# Fitting a nanobody to MarA

The lone cysteine in this sequence of MarA, a multiple antibiotic resistance protein from Pseudomonadota, sits on a helix where the starting nanobody's CDR loops converge. Every complex described here is a computed model, and every binding outcome is a prediction drawn from those models, not a measurement.

Target: MKNRKDFVNDLIIWINKNIEMPLKIDDVAIRSGYSKWHLQRLFFSETGRSLGGFIREKKLCLILEAVITTNEPLINIAMRFGFDSQQSLTRAFRKRYNVPPHRYRKNAVNIKSKSSREQGNYSYHKDDFLNL

Starting nanobody: QVQLVESGGGLVQPGGSLRLSCVASGFPPYVIPYLVFGWFRQAPGKEREGLSLIMTLRTEITSYSDSVKGRFTISRDNAKNTVYLQMNSLKPEDTAVYYCVARDLLSEDGYDYWGQGTQVTVSS

Here is the predicted structure of the unmutated complex.
């Protein structure tokens, strides 16, 4: 449905704007005017993705980038993305990327600090694709 | 329908250069920044080999295998949703089918999308 697709696209834009905050499904439901149940069903029907999973994966992608490309303390990253503690961030990160964020940062610093001429081979997680 | 289409393969002399292109289509616009692209190759009788990857969220992150480091350069044009592999100082052992691969980092299932492959032959 064009109107439903446009609504979901606008919602995704809003989620992107607010992703670096303690964003919960309740907050998205309030913004949308739908019940949580209807919103989750609508989002899934239009995207093929669970709303909670979409938010979680998007946060973890941005957390990965922050870990690789900055020296921001992990506790500050955790608070910014709405984790209750550095420990809960570490658990979610390790579950997704197989390596805790502090260890990942050590390896990624070498990759970022080297130009394209001197990049090392580092394993960032155990998935075959990303183990270059 | 998601598609990755490679082009730019062919026959080249040792020491020569080629530039491979991979055009990605069929992804929702909100997914595009969250795509990780890579290049793999497979020579006859050998296992496939990962060569390079690129991720361009807010900053560009690249990685290379030791076998191509210093000779190959991966790049991405987000406006064209196209990924390139610049291959310099080519050697006969670079002869292989080259594949463009993409992973959607927002996907929970972790499926990779593969192109059809393009043949590169390095020979006199």
């Amino acid at each position: 449905m064009k109107n439903r697709k446009d609504f979901v696209n606008d919602l995704i834009i809003w989620i992107n704007k607010n992703i670096e905050m303690p964003l919960k499904i309740d907050d998205v439901a309030i913004r949308s005017g739908y019940s949580k149940w209807h919103l989750q069903r609508l989002f899934f029907s239009e995207t093929g993705r669970s709303l909670g999973g979409f938010i979680r994966e998007k946060k973890l992608c941005l957390i990965l980038e922050a870990v690789i490309t900055t020296n921001e303390p992990l506790i500050n990253i955790a608070m910014r993305f709405g984790f209750d503690s550095q420990q809960s961030l570490t658990r979610a990160f390790r579950k997704r990327y197989n390596v805790p964020p502090h260890r990942y940062r050590k390896n990624a610093v070498n990759i970022k600090s080297k130009s394209s001429r001197e990049q090392g081979n580092y394993s960032y997680h155990k998935d075959d694709f990303l183990n270059l | 329908q998601v598609q990755l289409v490679e082009s730019g393969g062919g026959l080249v002399q040792p020491g020569g250069s080629l530039r491979l292109s991979c055009v990605a289509s069929g992804f929702p616009p909100y997914v595009i920044p969250y795509l990780v692209f890579g290049w793999f190759r497979q020579a006859p009788g050998k296992e496939r080999e990962g060569l390079s990857l690129i991720m361009t969220l807010r900053t560009e992150i690249t990685s290379y295998s030791d076998s191509v480091k210093g000779r190959f350069t991966i790049s991405r044009d987000n406006a064209k949703n196209t990924v390139y592999l610049q291959m310099n100082s080519l050697k006969p052992e670079d002869t292989a089918v080259y594949y463009c691969v993409a992973r959607d980092l927002l996907s929970e299932d972790g499926y990779d999308y593969w192109g059809q492959g393009t043949q590169v032959t390095v020979s006199s």

Numbering runs sequentially along each chain, not by an antibody scheme. The binder's Y34, L57 and L105 surround that cysteine, C61. Each candidate modifies the incumbent, the best design so far.

## 1. V36I+R58K

The V36I+R58K change is predicted to be neutral for binding. In CDR1, isoleucine rests on target F129 and L130 as valine does. In CDR2, lysine preserves arginine's contacts, including the salt bridge to target E20, so either positive side chain appears to serve. The starting design remains the incumbent.

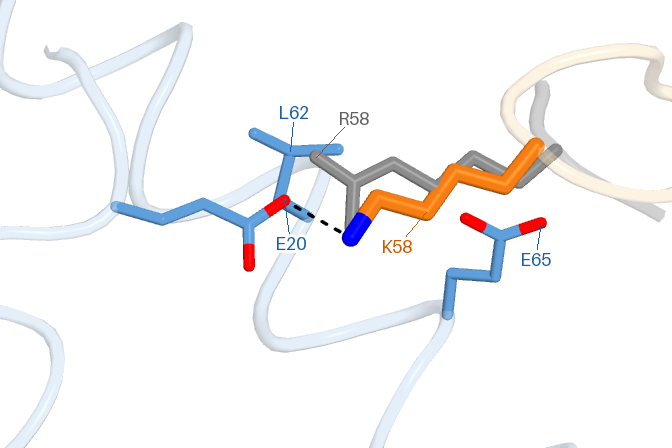
R58K beside target E20, L62 and E65, with the old side chain gray, the new one orange and target residues blue. Only one of the repeated predictions is pictured each time, with dashes for its possible hydrogen bonds; only those that persist from model to model count as bonds in the text.

## 2. Y34F+I61V

Should the binder carry Y34F+I61V, its affinity is expected to fall sharply. In the incumbent, CDR1's Y34 lies against target K58 and C61 and hydrogen-bonds to K58, while CDR2's I61 covers target I68 and T69. The variant cannot be placed reliably and is dropped. Losing the hydroxyl, trimming the hydrophobic contact, or both could be responsible.

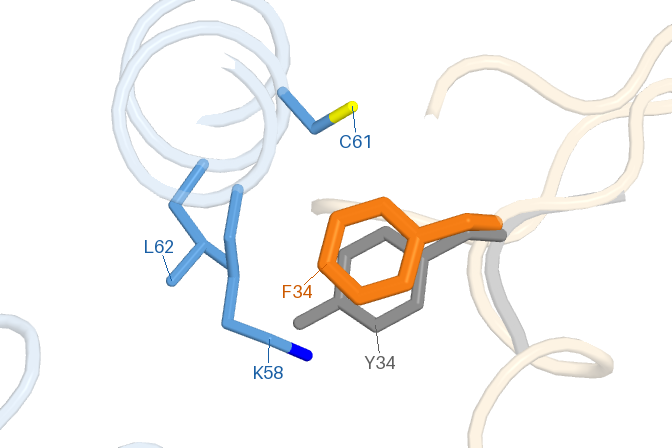
Y34F laid onto the incumbent's pose, near target K58, C61 and L62.

## 3. Y30F+L53T

The Y30F+L53T variant seems, as modelled, to bind about as strongly as the incumbent. The CDR1 ring stays on target I12 and F54 and adds T47 and R49, so its hydroxyl looks dispensable. In the framework, threonine keeps leucine's contact with target L132 and adds F129. Neither change is kept.

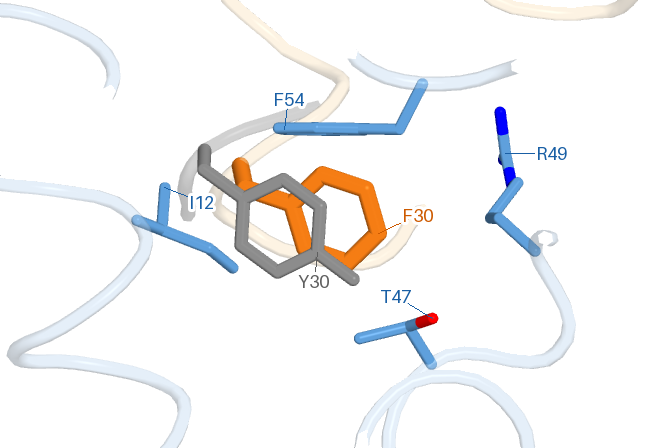
Y30F among target I12, T47, R49 and F54.

## 4. F37W+T62H

The prediction for F37W+T62H: it seems to hurt binding badly. In the incumbent, CDR1's F37 only grazes target F129, and CDR2's T62 has no lasting partner. With both enlarged, no dependable complex emerges, and the pair is discarded. The contacts do not explain this, though added bulk might disturb the nanobody's own packing.

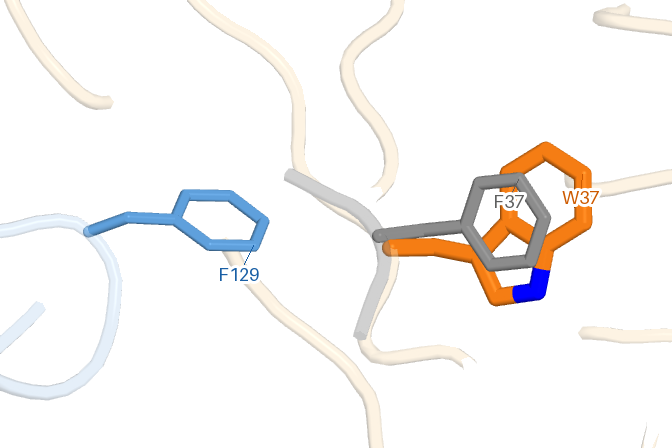
F37W beside target F129.

## 5. M55I+L57I

The M55I+L57I change makes no real difference to computed binding. Within CDR2, position 55 loses its contact with target L64, while position 57 stays on target C61 and E65. The pose shifts, perhaps compensating for the loss of methionine's reach. The incumbent stands.

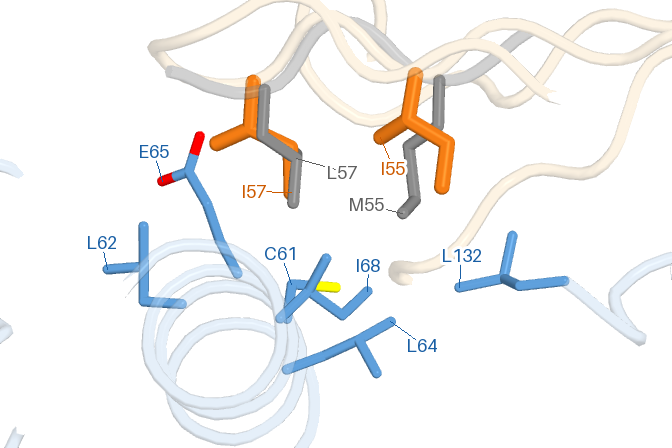
M55I+L57I near target C61, L64, E65 and I68.

## 6. Y34D

With Y34D, predicted affinity drops steeply. Aspartate might seem a natural partner for target K58, but it lacks the ring that spans that lysine and C61, and the model finds no convincing arrangement. Together with candidate 2, this suggests that tyrosine's reach and broad surface matter here. Tyrosine stays.

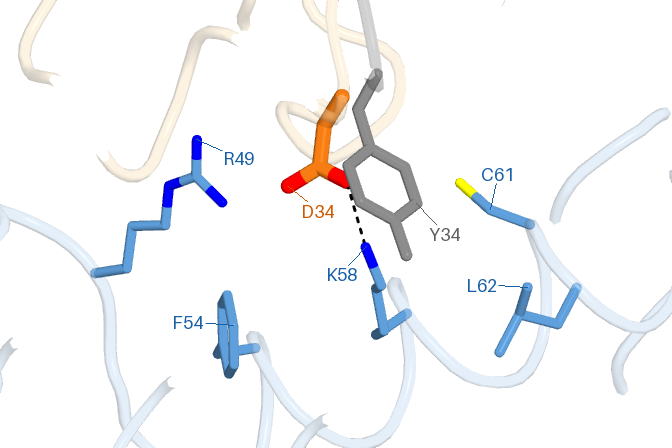
Y34D with target F54, K58 and C61.

## 7. E108Q

The E108Q variant appears to match the incumbent in modelled binding strength. This CDR3 glutamate hydrogen-bonds to target S50 and forms a salt bridge with R56. Glutamine instead touches and hydrogen-bonds to target E57 in a shifted pose, where binder R58 also packs against target E20. The exchange looks even and is not adopted.

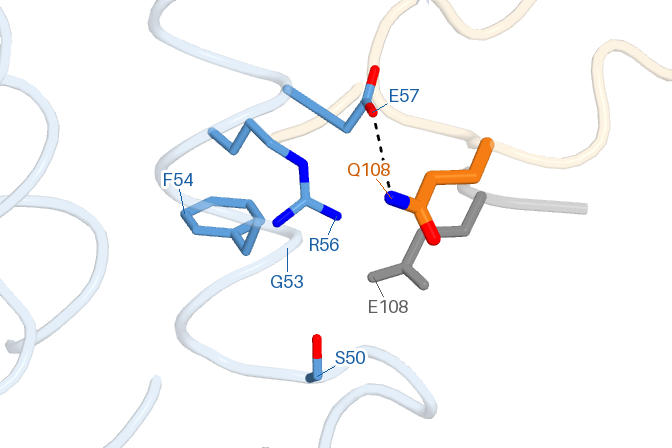
E108Q near target S50, R56 and E57.

## 8. L105I

The computed verdict on L105I: it seems to hurt binding. Leucine in CDR3 lies against target C61 and L130, whereas the isoleucine variant has no trustworthy placement. Since size and hydrophobicity hardly differ, branching nearer the backbone probably fits poorly. Leucine is retained.

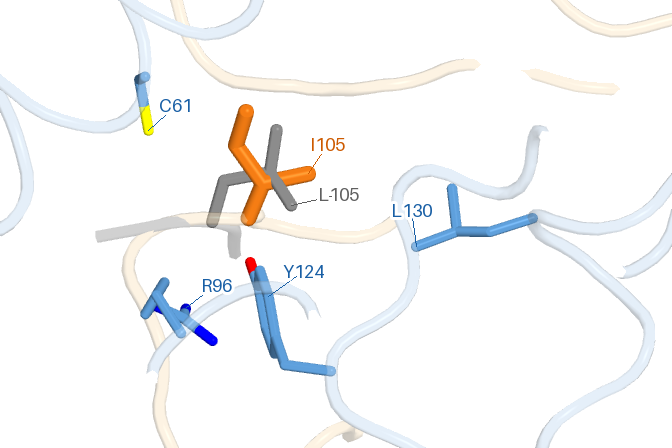
L105I among target C61, R96, Y124 and L130.

## 9. Y34D+R103M

The Y34D+R103M change greatly weakens predicted binding. It removes the ring from target K58 and C61 and replaces the CDR3 arginine that leans on target F129, leaving the binding geometry unresolved. Y34D alone is already very costly, so this rejected pair says little about methionine.

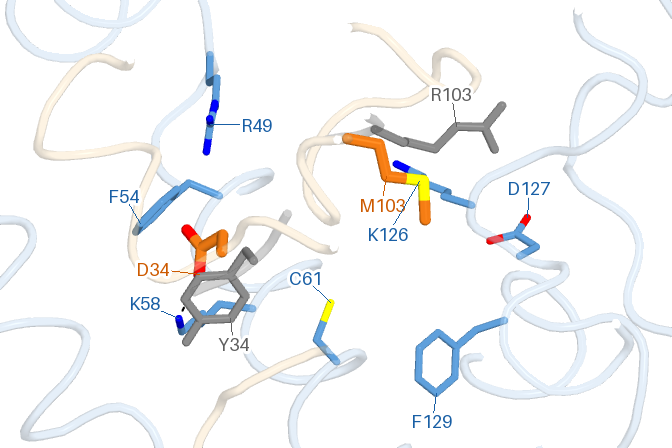
Y34D+R103M with target K58, C61, D127 and F129.

## 10. L53I

Should the binder carry L53I, its affinity is expected to hold steady. Isoleucine retains target L132 and picks up F129, just as threonine does at this framework position. The extra contact brings no evident benefit, and leucine stays.

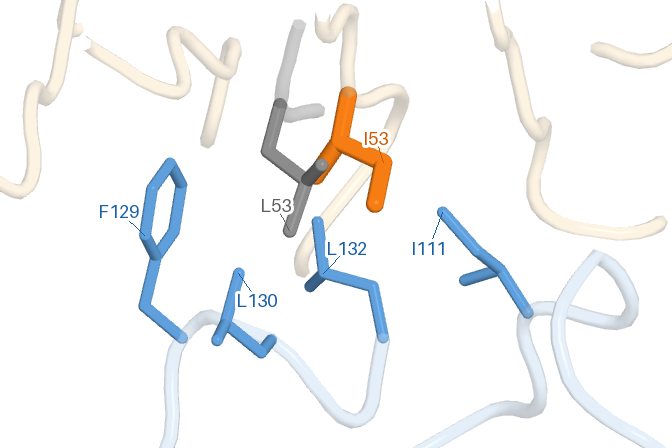
L53I beside target F129, L130 and L132.

## 11. V31T+L106D

In the models, the V31T+L106D variant binds far less strongly than the incumbent. CDR1's V31 merely brushes target R49, whereas CDR3's L106 makes a backbone hydrogen bond to it and lies along target E57 and K58. The variant finds no settled position and is set aside. Trading a hydrophobic contact for a negative charge beside E57 is a plausible cause, although neither change is tested alone.

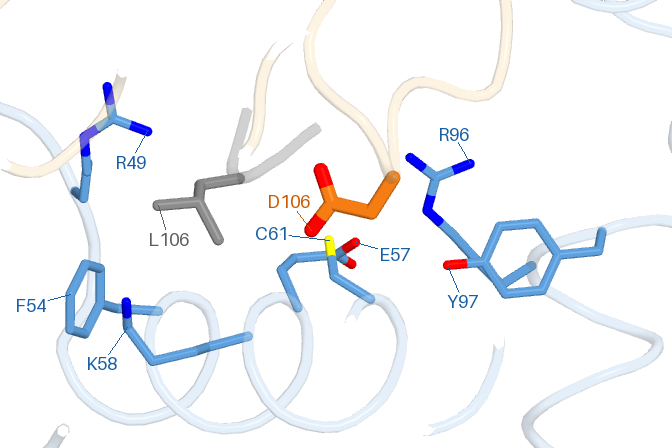
L106D laid onto the incumbent's pose, near target R49, E57 and K58.

## 12. L53Y+L105Y

The prediction for L53Y+L105Y: it seems to damage binding severely. Tyrosines replace the framework leucine on target L132 and the CDR3 leucine on target C61 and L130, and no reliable complex results. Crowding at 105 would fit its sensitivity to isoleucine, but either ring could contribute. Both are rejected.

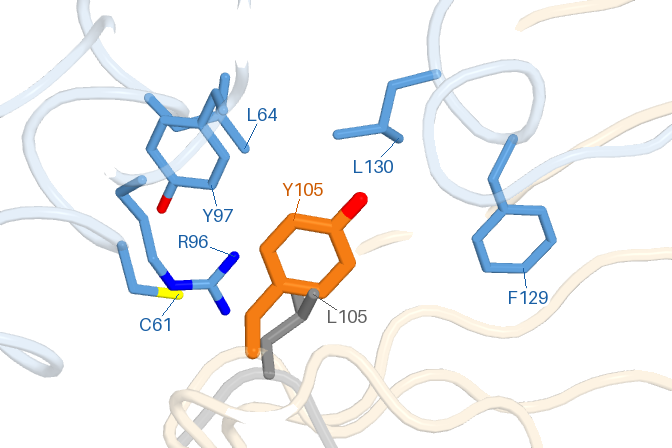
L105Y among target C61, L64, R96 and L130.

## 13. L53Y

The L53Y change alone hurts predicted binding. Tyrosine touches target F129 and L130 but gives up L132, which the smaller side chains tried here retain. The ring may simply be too large, and it is not kept. The loss is milder than in candidate 12, suggesting that L105Y adds harm there.

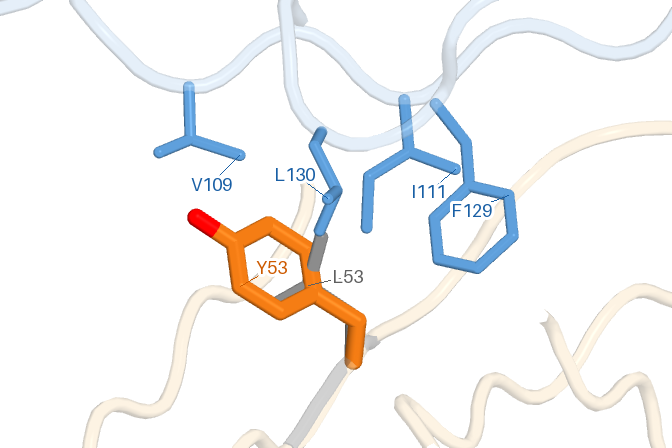
L53Y near target F129 and L130, with the old binder laid onto the new pose.

## 14. T59F+G110N

With T59F+G110N, affinity is expected to rise. In CDR2, phenylalanine gives up threonine's side-chain hydrogen bond to target E65, keeps the backbone one, and lays its ring across E65 and T69. In CDR3, asparagine hydrogen-bonds to target R96 where glycine had no stable contact. Binder L53 also gains target F129. Either the added packing or the new polar link could explain the improvement, and the pair enters the incumbent.

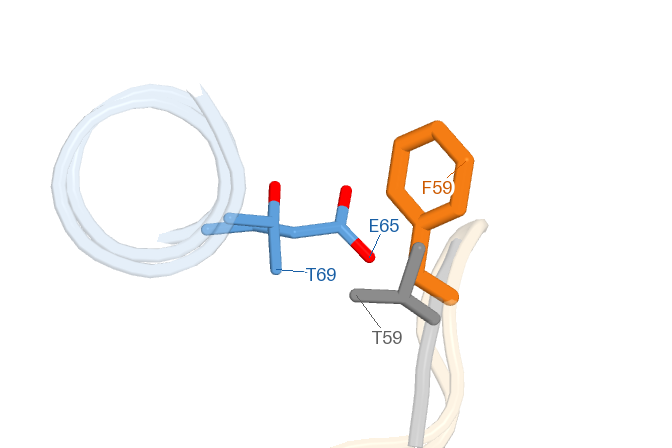
T59F beside target E65 and T69.

## 15. L53V

The L53V variant is predicted to bind about as strongly as the new incumbent. Leucine now touches target F129, L130 and L132, and the shorter valine lets go of L130 only. That contact appears expendable, but with nothing gained, leucine stays.

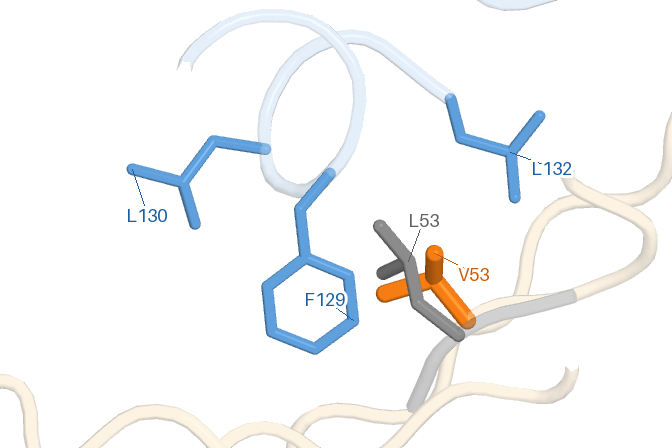
L53V with target F129, L130 and L132.

## 16. L57I

The computed verdict on L57I: it seems to help binding. Isoleucine meets the same target residues as leucine, C61 and E65. Elsewhere, binder Y30 gains a hydrogen bond to target R49, and binder S107 a backbone hydrogen bond to target R96. The benefit may be indirect and dependent on context, since this change was neutral alongside M55I in the starting design. It is carried forward.

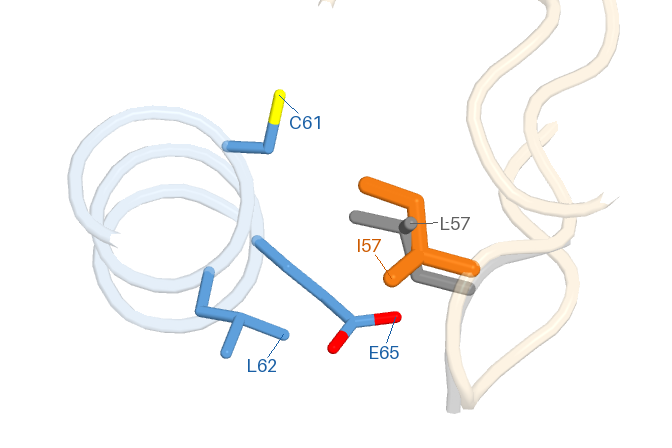
L57I beside target C61, L62 and E65.

## 17. D104G

The D104G change is predicted to hurt binding greatly. It removes CDR3's salt bridge to target R49, and the nanobody's placement becomes uncertain. Lost charge pairing is a likely cause, though glycine may also loosen the loop. Aspartate stays.

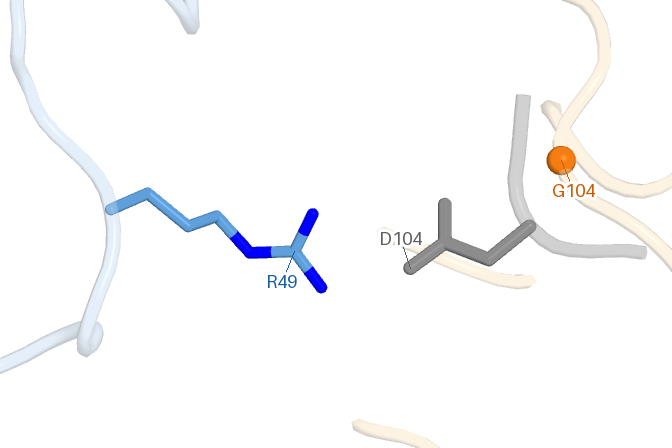
D104G laid onto the incumbent's pose, beside target R49.

## 18. T56S+E60V

Should the binder carry T56S+E60V, its modelled affinity rises. Neither original CDR2 residue has a persistent target contact, nor does the new serine. The pose shifts, however, and binder V60 makes a main-chain hydrogen bond with the backbone of target Y122. Valine's preference for extended strands may encourage this pairing, although the changes are not separated. Binder Y30 loses its hydrogen bond to target R49, and binder L53 its contact with target L130. Both changes are kept.

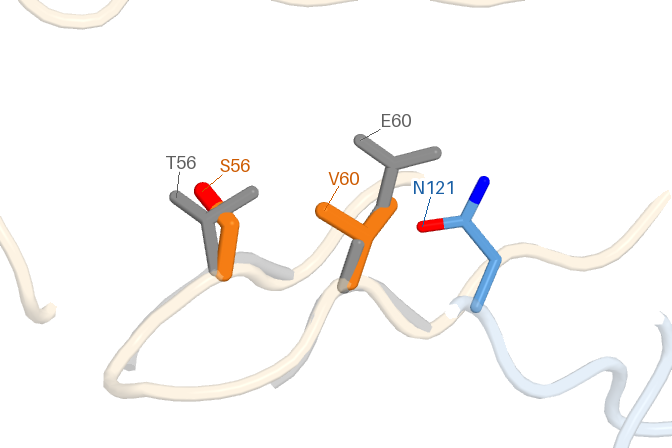
T56S+E60V near target N121, with the old binder laid onto the new pose.

## The resulting design

The best design is candidate 18, carrying T56S+L57I+T59F+E60V+G110N. It is predicted to bind far better than the start, with a confidently modelled interface.

Final nanobody: QVQLVESGGGLVQPGGSLRLSCVASGFPPYVIPYLVFGWFRQAPGKEREGLSLIMSIRFVITSYSDSVKGRFTISRDNAKNTVYLQMNSLKPEDTAVYYCVARDLLSEDNYDYWGQGTQVTVSS

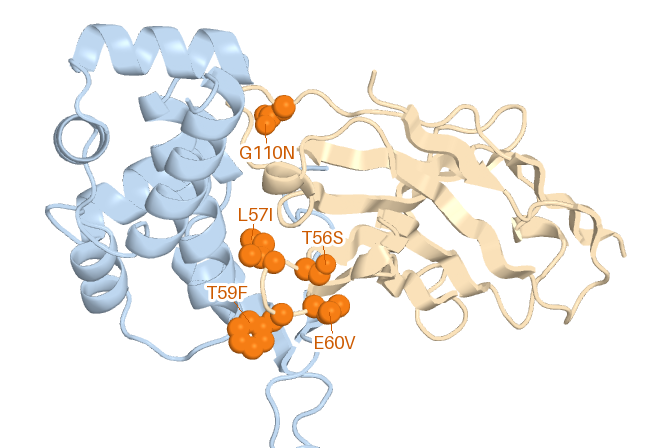
The whole final complex, with the target pale blue, the binder pale orange and side chains that differ from the start as orange spheres.

## What MarA wants from a binder

The predictions favor closely fitted hydrophobic side chains around target C61 and K58: tyrosine at binder position 34, leucine at 105, probably leucine at 106 and, in the improved background, isoleucine at 57. Beside this core they favor aspartate at 104, paired with target R49, whereas the salt bridge from binder E108 can be traded away.

The favored CDR2 lays F59 on the target helix and pairs the backbone of V60 and T62 with the target strand at Y122 and Y124, while CDR3's polar N110 reaches target R96. The changes at 59, 60 and 110 each arrive with a partner, so their individual worth is uncertain. Binder position 53 accepts small or medium side chains against target F129 and L132.

The models argue against aspartate at binder position 34, isoleucine and probably tyrosine at 105, glycine at 104 and tyrosine at 53. They also disfavor Y34F+I61V, F37W+T62H and V31T+L106D, without showing which member of each pair is responsible.